Nanobody design against a heavy metal transport/detoxification protein

A glutamate on a beta strand marks this site on the target, a heavy metal transport/detoxification protein from Actinomycetes. It offers a binder both a negative charge and a stretch of backbone to pair with, and a helix runs alongside. All structures and binding outcomes here are computed predictions, with no measurements behind them.

Target sequence: MTTGYAVTGMTCGHCATSVTNELNRVPGVETVSVDVEGGTVTIGSTTALDDEAVRAAVDEAGYQLTGKI

Starting nanobody (VHH) sequence: QVQLVESGGGLVQAGGSLRLSCAVSGRTDSVKTVGWFRQAPGKEREFVAGIQLGLGTTYVADSAKGRFTISRDNAKNSVYLQMDSLKPEDTALYYCAASEAYVARGGFRERNFDYWGQGTQVTVSS

The predicted pose of the binder on its target:
């Protein structure tokens, strides 16, 4: 299944790798696709994600989760 | 749009080493993760090792831990699998695969890879 999140603060070329590294620690995450210009992160998973765990990972990467798509 | 060509397979004695290469061409900027999978006769294809091309983060399956190392050479658009201390049970057809997504530790499954090479045979004799 895939879940999209709106994320602000992603302004550099390395934002995708930073977010992916933190999301790697969230249980159930299999894939991460990042659209820096669009401000979105799309996460592939085997089960429904814990939205607060995703928010914490995005915060730890230095960005801000603003919504769920 | 992305082509993968494996090379470096062959016949080797148990305890020996081989280095597999995966040459990546086409829309190489779209590839975020490369993985190696293998399929022994009569078995399902299984994950061996993977690398996220951004940070260079690597993952190795438990069966290969300490024996196999995955690396990349961006100048040649190539990913390598160094296989040391080879065992007869490592005998398989080895496939290189690529994903346009960053693949997390738990996501190295066939369904998460968009492009596949033809495979290179590795045979380890006792």
């Amino acid at each position: 299944m895939t879940t999209g999140y709106a994320v602000t603060g992603m302004t550099c070329g390395h934002c995708a790798t930073s977010v992916t590294n933190e999301l790697n620690r969230v249980p159930g995450v299999e894939t991460v696709s990042v659209d820096v210009e669009g401000g979105t992160v799309t996460i592939g998973s085997t089960t429904a994600l814990d939205d607060e765990a995703v928010r914490a990972a995005v915060d730890e990467a230095g960005y801000q989760l603003t919504g769920k798509i | 749009q992305v082509q993968l060509v494996e090379s470096g397979g062959g016949l080797v004695q148990a305890g020996g080493s081989l280095r597999l290469s995966c040459a990546v061409s086409g829309r190489t900027d779209s590839v975020k993760t490369v993985g190696w999978f293998r399929q022994a006769p009569g078995k399902e294809r299984e994950f061996v090792a993977g690398i996220q091309l951004g940070l260079g983060t690597t993952y190795v399956a438990d069966s290969a831990k300490g024996r196999f190392t995955i690396s990349r050479d961006n100048a040649k658009n190539s990913v390598y699998l160094q296989m040391d201390s080879l065992k007869p049970e490592d005998t398989a057809l080895y496939y290189c695969a690529a994903s346009e997504a960053y693949v997390a530790r738990g996501g190295f499954r066939e369904r998460n890879f968009d492009y596949w090479g033809q495979g290179t045979q590795v045979t380890v004799s006792s």

Numbering runs sequentially along each chain and follows no antibody scheme. The glutamate is target E30, followed on its strand by T31, V32 and S33, while the helix presents T17, T20, N21 and N24. In the starting model, the binder's CDR3 lies along the strand, with Y102 and A104 forming backbone hydrogen bonds to V32 and E30, and its CDR2 meets the helix. Every swap is made in the binder and judged against the working design, the best one so far.

Trial 1. Binder G106, in CDR3, only grazes target E30. Does G106P compromise recognition of the target? Prediction: yes, recognition is compromised. The variant cannot be placed on the target with confidence. Proline restricts the backbone where glycine leaves it free, which may not suit the loop as it stands. The swap is dropped.

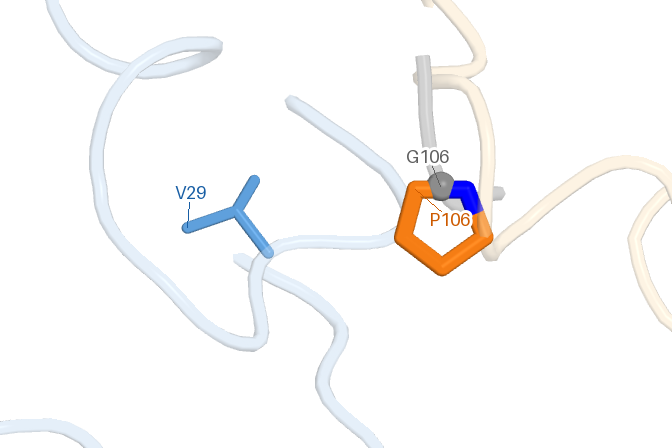
G106P near target V29, with the old side chain in gray, the new one in orange and the target in blue. Only one of the repeated predictions is pictured each time, with dashes for its possible hydrogen bonds; a bond that most other predictions lack is treated as absent in the text.

Trial 2. Binder Y59, in CDR2, hydrogen-bonds to target N24; in CDR3, V103 brushes E30 and T31, and G106 brushes E30. Is the Y59F, V103L, G106L variant better, worse, or the same as the working design for binding? Prediction: about the same. Lacking a hydroxyl, F59 loses the hydrogen bond, while L103 rests against T31 and L106 skims V29 and E30. Binder L55 gains contact with target H14 and binder T57 bonds to N21, but binder A101 loses its packing with T31. Gains and losses may cancel, and none of the swaps is kept.

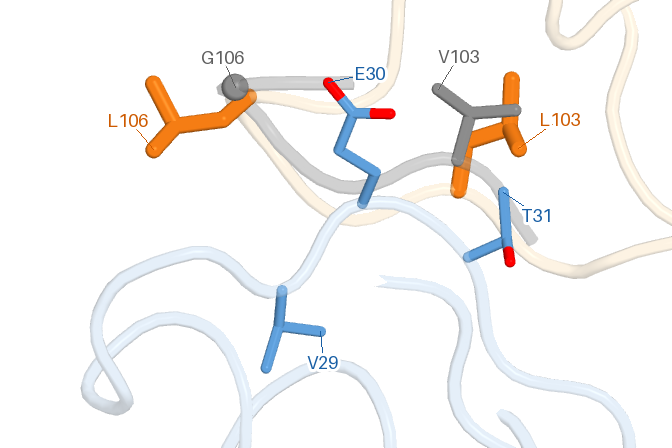
V103L and G106L beside target V29, E30 and T31.

Trial 3. Binder R111, in CDR3, forms a salt bridge with target E30. Is binding diminished in the R111N variant? Prediction: no, it is essentially undiminished. N111 has no lasting contact with the target, and the binder's Y59 bond to N24 and Y102 contact with T17 also lapse. The salt bridge appears dispensable, perhaps because binder R109 also pairs with E30. The working design stands.

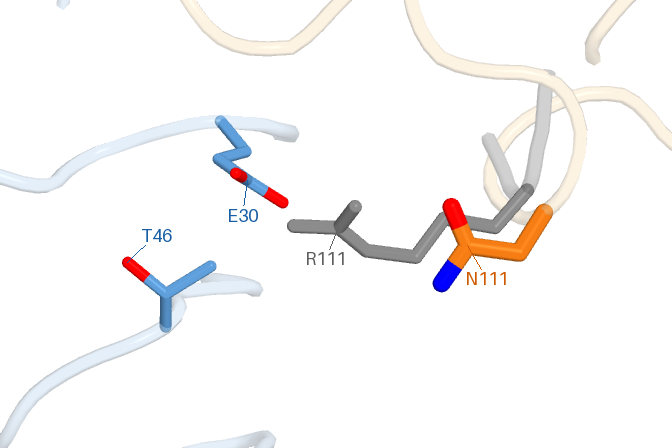
R111N with target E30 and T46.

Trial 4. Binder G107, in CDR3, lies at the edge of contact with target E30. Does G107S hurt binding? Prediction: yes, it hurts. No reliable binding arrangement emerges. So little contact is at stake that the cause may lie in the loop itself, since glycine permits turns that other residues find strained. G107 stays.

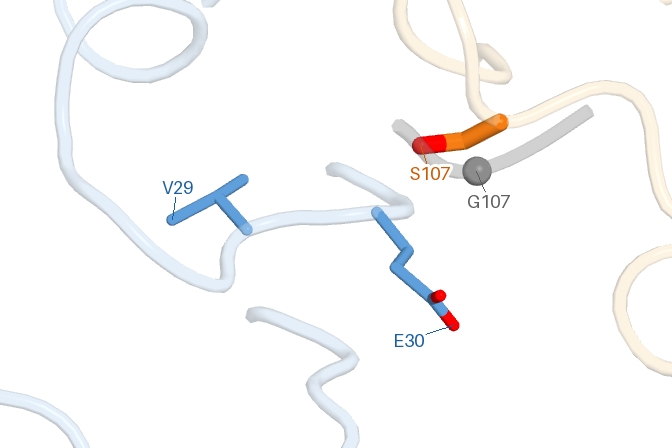
G107S near target V29 and E30.

Trial 5. Binder N112, in CDR3, hydrogen-bonds to target E30 and lies against T31. Does N112G compromise recognition? Prediction: yes, severely. The modelled complex becomes uncertain. Glycine removes the side chain that meets the strand and adds flexibility, and either could unsettle CDR3. N112 is retained.

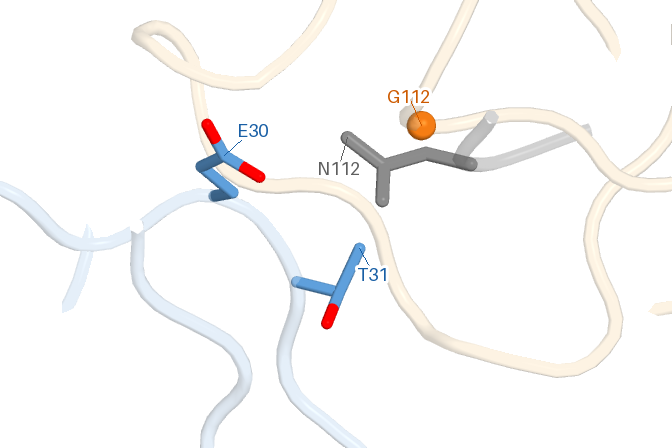
N112G with target E30 and T31.

Trial 6. Binder G107 grazes target E30, R109 forms a salt bridge with it, and N112 contacts both E30 and T31. How does the G107A, R109S, N112L variant compare with the working design? Prediction: it is worse. No dependable model of the complex results. The set removes a positive charge and an amide facing E30 and replaces a glycine, so the blame cannot be assigned to any one swap. All are discarded.

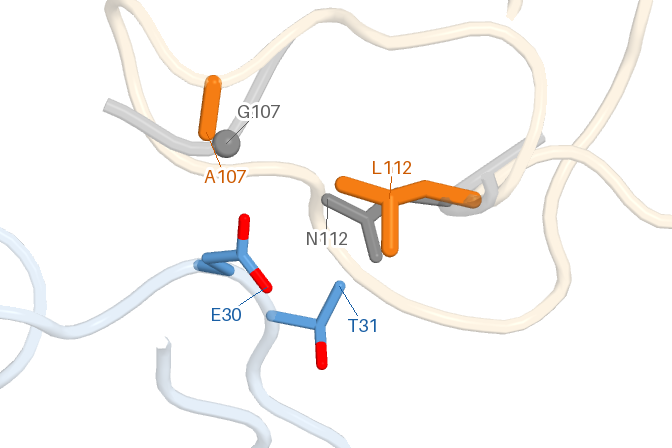
N112L and G107A beside target E30 and T31.

Trial 7. Binder L55, in CDR2, rests on T17 of the target helix. Is binding diminished in the L55P variant? Prediction: no, it is enhanced. P55 sits against both T17 and T20, and binder Q52 gains a hydrogen bond to N24. In CDR3, Y102 leaves T17, A104 loses its packing with E30, and N112 loses its hydrogen bond to E30. The compact ring plausibly fits the threonines' methyl groups and steadies CDR2 against the helix. L55P joins the working design.

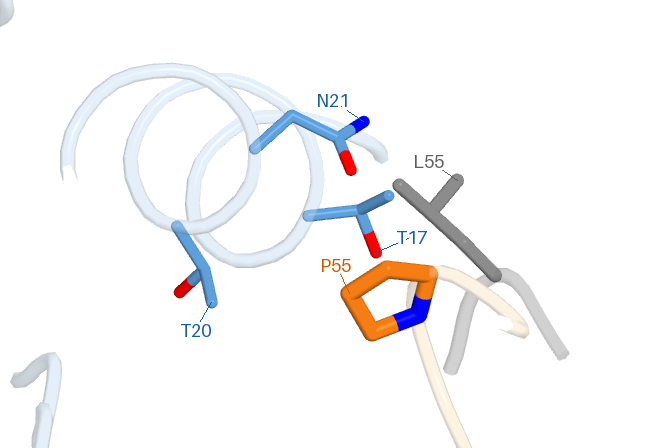
L55P against target T17, T20 and N21.

Trial 8. Binder A104, in CDR3, touches target V29 and pairs backbone to backbone with E30. Does A104N hurt binding? Prediction: yes, badly. The binder no longer has a well-defined position on the target. A larger, polar side chain needs room and hydrogen-bond partners, which this version of the loop may not provide. The swap is set aside.

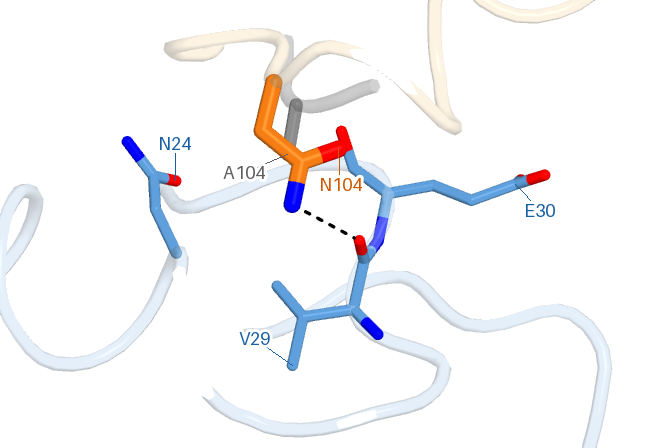
A104N among target N24, V29 and E30.

Trial 9. Binder R111 still forms its salt bridge with target E30. Does R111S compromise recognition? Prediction: no, recognition improves. S111 makes no persistent target contact, so the contacts do not explain the gain. Together with R111N, this suggests that the position needs no positive charge, though the two variants arise in different working designs and cannot be compared directly. R111S is carried forward.

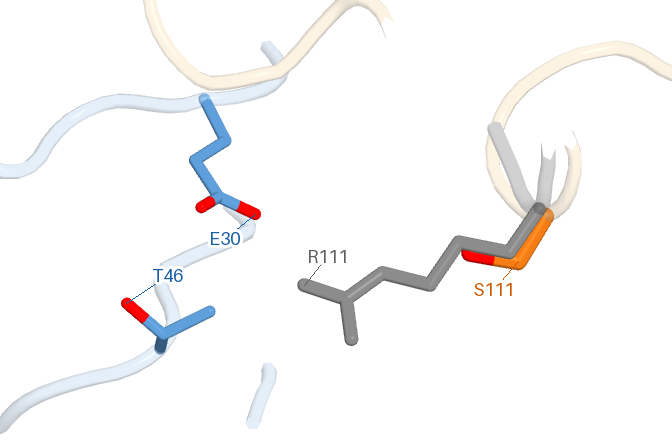
R111S with target E30 and T46.

Trial 10. Binder A104 pairs with the backbone of target E30, G106 grazes E30, and F108, also in CDR3, has no regular target contact. Is the A104N, G106P, F108Y variant better, worse, or the same as the working design? Prediction: far better. N104 keeps the backbone pairing, nestles against N24 and E30, and adds hydrogen bonds to the backbones of N24 and V29. P106 presses on E30, while Y108 stays off the target. A104N and G106P each fare poorly alone in earlier designs, so context evidently matters. Proline may shape the loop so that the asparagine reaches its partners, but F108Y or the swaps already adopted could also contribute. All three enter the working design.

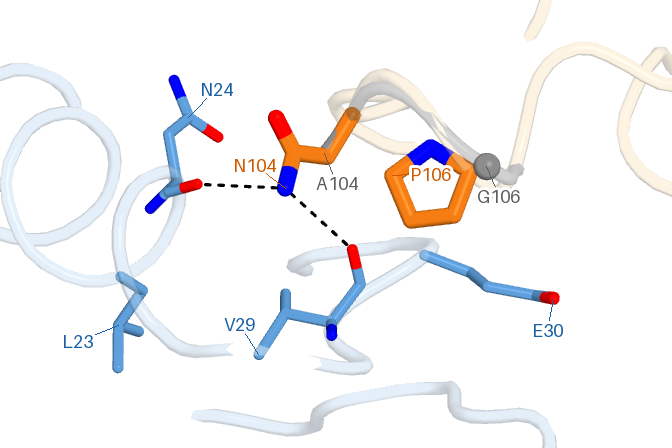
A104N and G106P with target L23, N24, V29 and E30.

Trial 11. Binder G54, in CDR2, skims target T17, and G107 skims E30; Y102 lies against T20 and V32 and pairs with the V32 backbone. Is binding diminished in the G54A, Y102A, G107E variant? Prediction: yes, greatly diminished. The variant finds no convincing placement. Losing the aromatic ring between helix and strand could be costly, as could replacing either glycine or bringing a negative charge near E30. These effects cannot be separated, and the set is dropped.

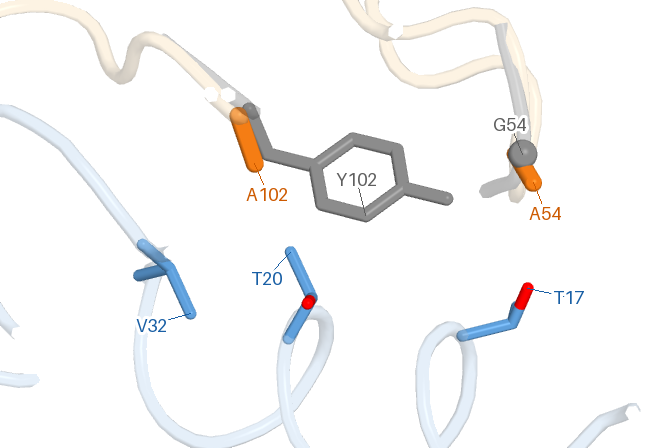
Y102A and G54A near target T17, T20 and V32, with the variant laid onto the earlier design's pose.

Trial 12. Binder E100, in CDR3, makes no sustained contact with the target. Does E100K hurt binding? Prediction: yes, it hurts a great deal. The complex can no longer be modelled with confidence. Target contacts offer no explanation, although reversing the charge might disturb interactions within the binder that support the loop. E100 stays.

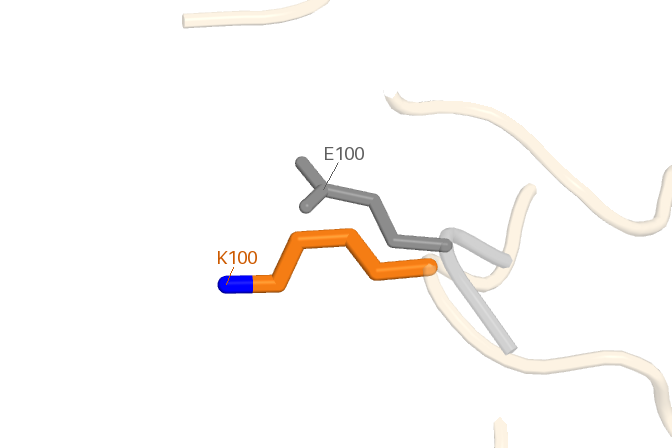
E100K, with no target residue close enough to be drawn.

Trial 13. Binder N104 hydrogen-bonds to the backbones of target N24, V29 and E30 and fits against N24 and E30. Does N104S compromise recognition? Prediction: yes, severely. How the variant would sit on the target is unclear. Serine is polar too, but its short hydroxyl side chain probably cannot span helix and loop as the amide does. N104 is retained.

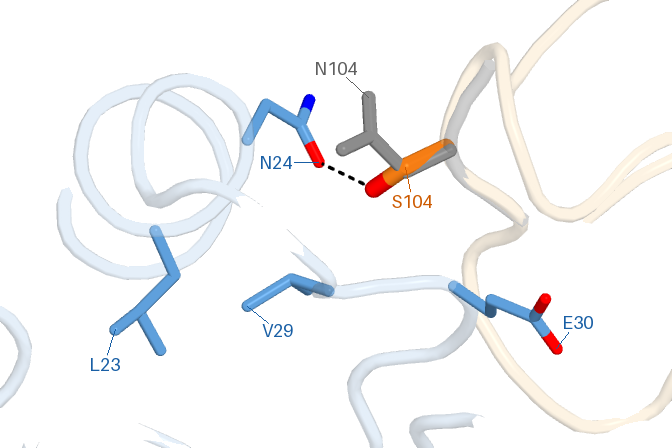
N104S with target L23, N24, V29 and E30.

Trial 14. Binder G107 continues to make only glancing contact with target E30. Is the G107L variant better, worse, or the same as the working design? Prediction: far worse. No trustworthy binding arrangement appears. A nonpolar side chain fails here as the small polar serine does, which suggests a need for glycine's backbone freedom or lack of bulk. The working design is unchanged.

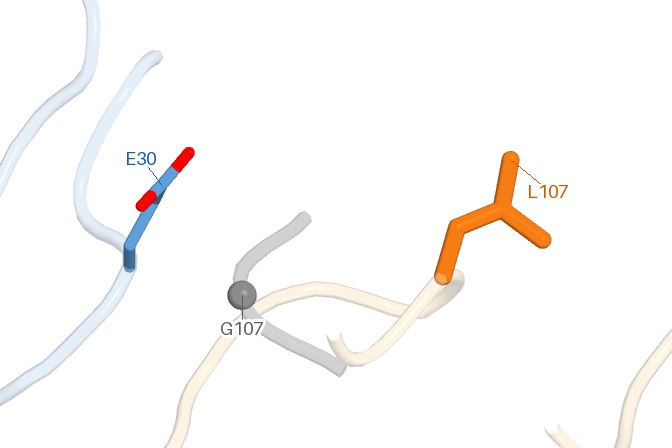
G107L near target E30, with the variant laid onto the earlier design's pose.

Trial 15. Binder N104 links the target's helix to its strand through the backbones of N24, V29 and E30. Is binding diminished in the N104T variant? Prediction: yes, sharply. T104 touches N24, V29 and E30 and bonds to the backbones of V29 and E30, and binder N112 regains its bond to E30. However, the bond to the N24 backbone is gone, as are the binder's Q52 bond to N24, P55 contact with T20 and P106 contact with E30. The shorter, branched side chain seems to hold the strand while loosening the grip on the helix. It is not adopted.

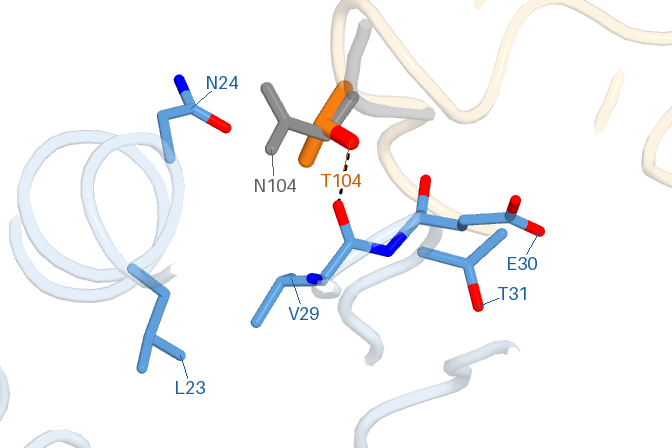
N104T among target L23, N24, V29, E30 and T31.

Trial 16. Binder N104 uses its side chain to reach the backbones of target N24 and V29, and its main chain to pair with E30. Does N104A, a return to the starting residue, hurt binding? Prediction: yes, substantially. A104 keeps the pairing with E30 and touches N24 and V29, and binder N112 again bonds to E30, but the side-chain hydrogen bonds from position 104 vanish. With the rest of the sequence held fixed, this indicates that the amide matters in the present loop. N104 stays.

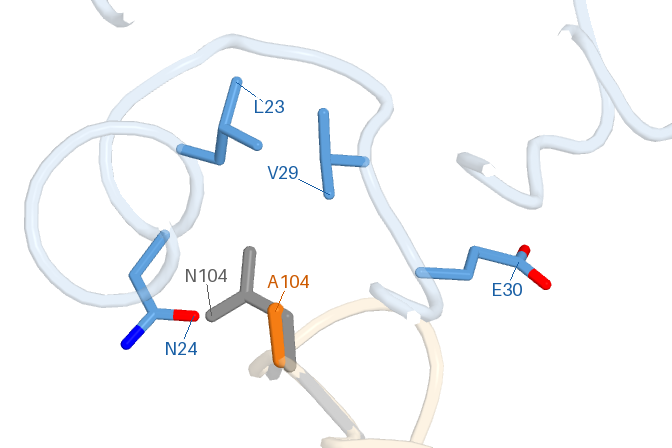
N104A with target L23, N24, V29 and E30.

Trial 17. Binder A101, in CDR3, now only brushes target T31, V32 and S33. Does A101V compromise recognition? Prediction: no, recognition improves. V101 settles against T31. Its extra methyl groups probably fill space beside the threonine, and valine's preference for an extended backbone may support the neighbouring pairing of Y102 with V32. A101V joins the working design.

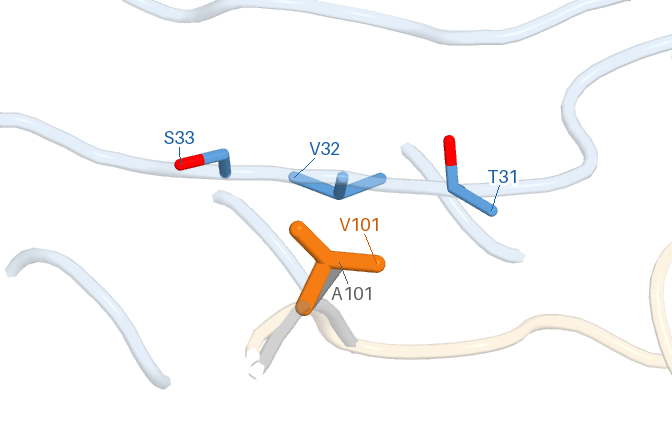
A101V beside target T31, V32 and S33.

Trial 18. Binder G107 still hardly meets target E30. How does the G107W variant compare with the working design for binding? Prediction: it is far worse. W107 spreads across target G28, V29 and E30, yet the added contact brings no net benefit. As with the other replacements here, the likely cost is to a loop shape that depends on glycine. The swap is discarded.

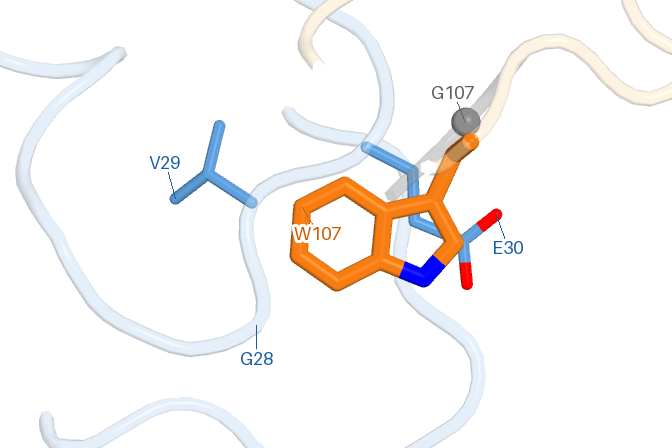
G107W against target G28, V29 and E30.

The best design overall is the one from trial 17, carrying L55P, A101V, A104N, G106P, F108Y and R111S. It is predicted to bind far better than the start, and its interface is modelled with confidence.

Final sequence: QVQLVESGGGLVQAGGSLRLSCAVSGRTDSVKTVGWFRQAPGKEREFVAGIQLGPGTTYVADSAKGRFTISRDNAKNSVYLQMDSLKPEDTALYYCAASEVYVNRPGYRESNFDYWGQGTQVTVSS

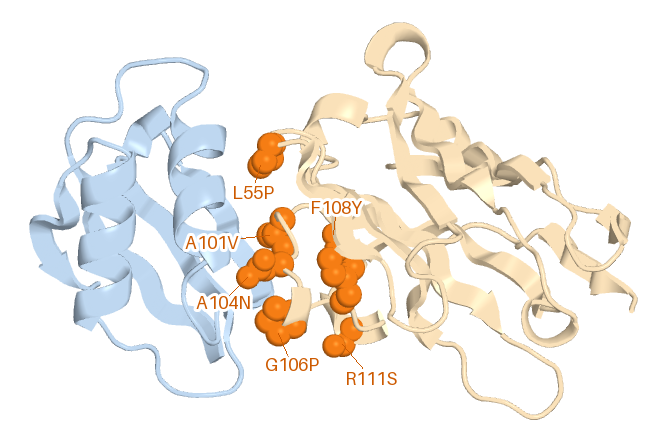
The whole final complex, with the target in pale blue, the binder in pale orange and the side chains that differ from the start as orange spheres.

The predictions favor a binder that pairs its CDR3 backbone with the target strand at E30 and V32 while also holding the helix. On the helix side, they favor a compact proline at binder position 55 against T17 and T20, with Q52 bonding to N24. Along the strand, they favor a small branched hydrophobe at 101 and retention of N112, both against T31. The aromatic Y102 spans T20 and V32, and R109 supplies a positive charge for E30, though neither is tested alone. Position 104 does best with an asparagine reaching the backbones of N24 and V29, a benefit seen only in a loop that also carries P106, Y108 and S111.

The predictions argue against any side chain tried at binder position 107, a charge reversal at 100, glycine at 112, and alanine, serine or threonine at 104 in the improved loop. They give no reason to keep the extra salt bridge from 111, where serine serves better. Overall, this target appears to reward a well-shaped loop that meets its backbone more than added charge or bulk.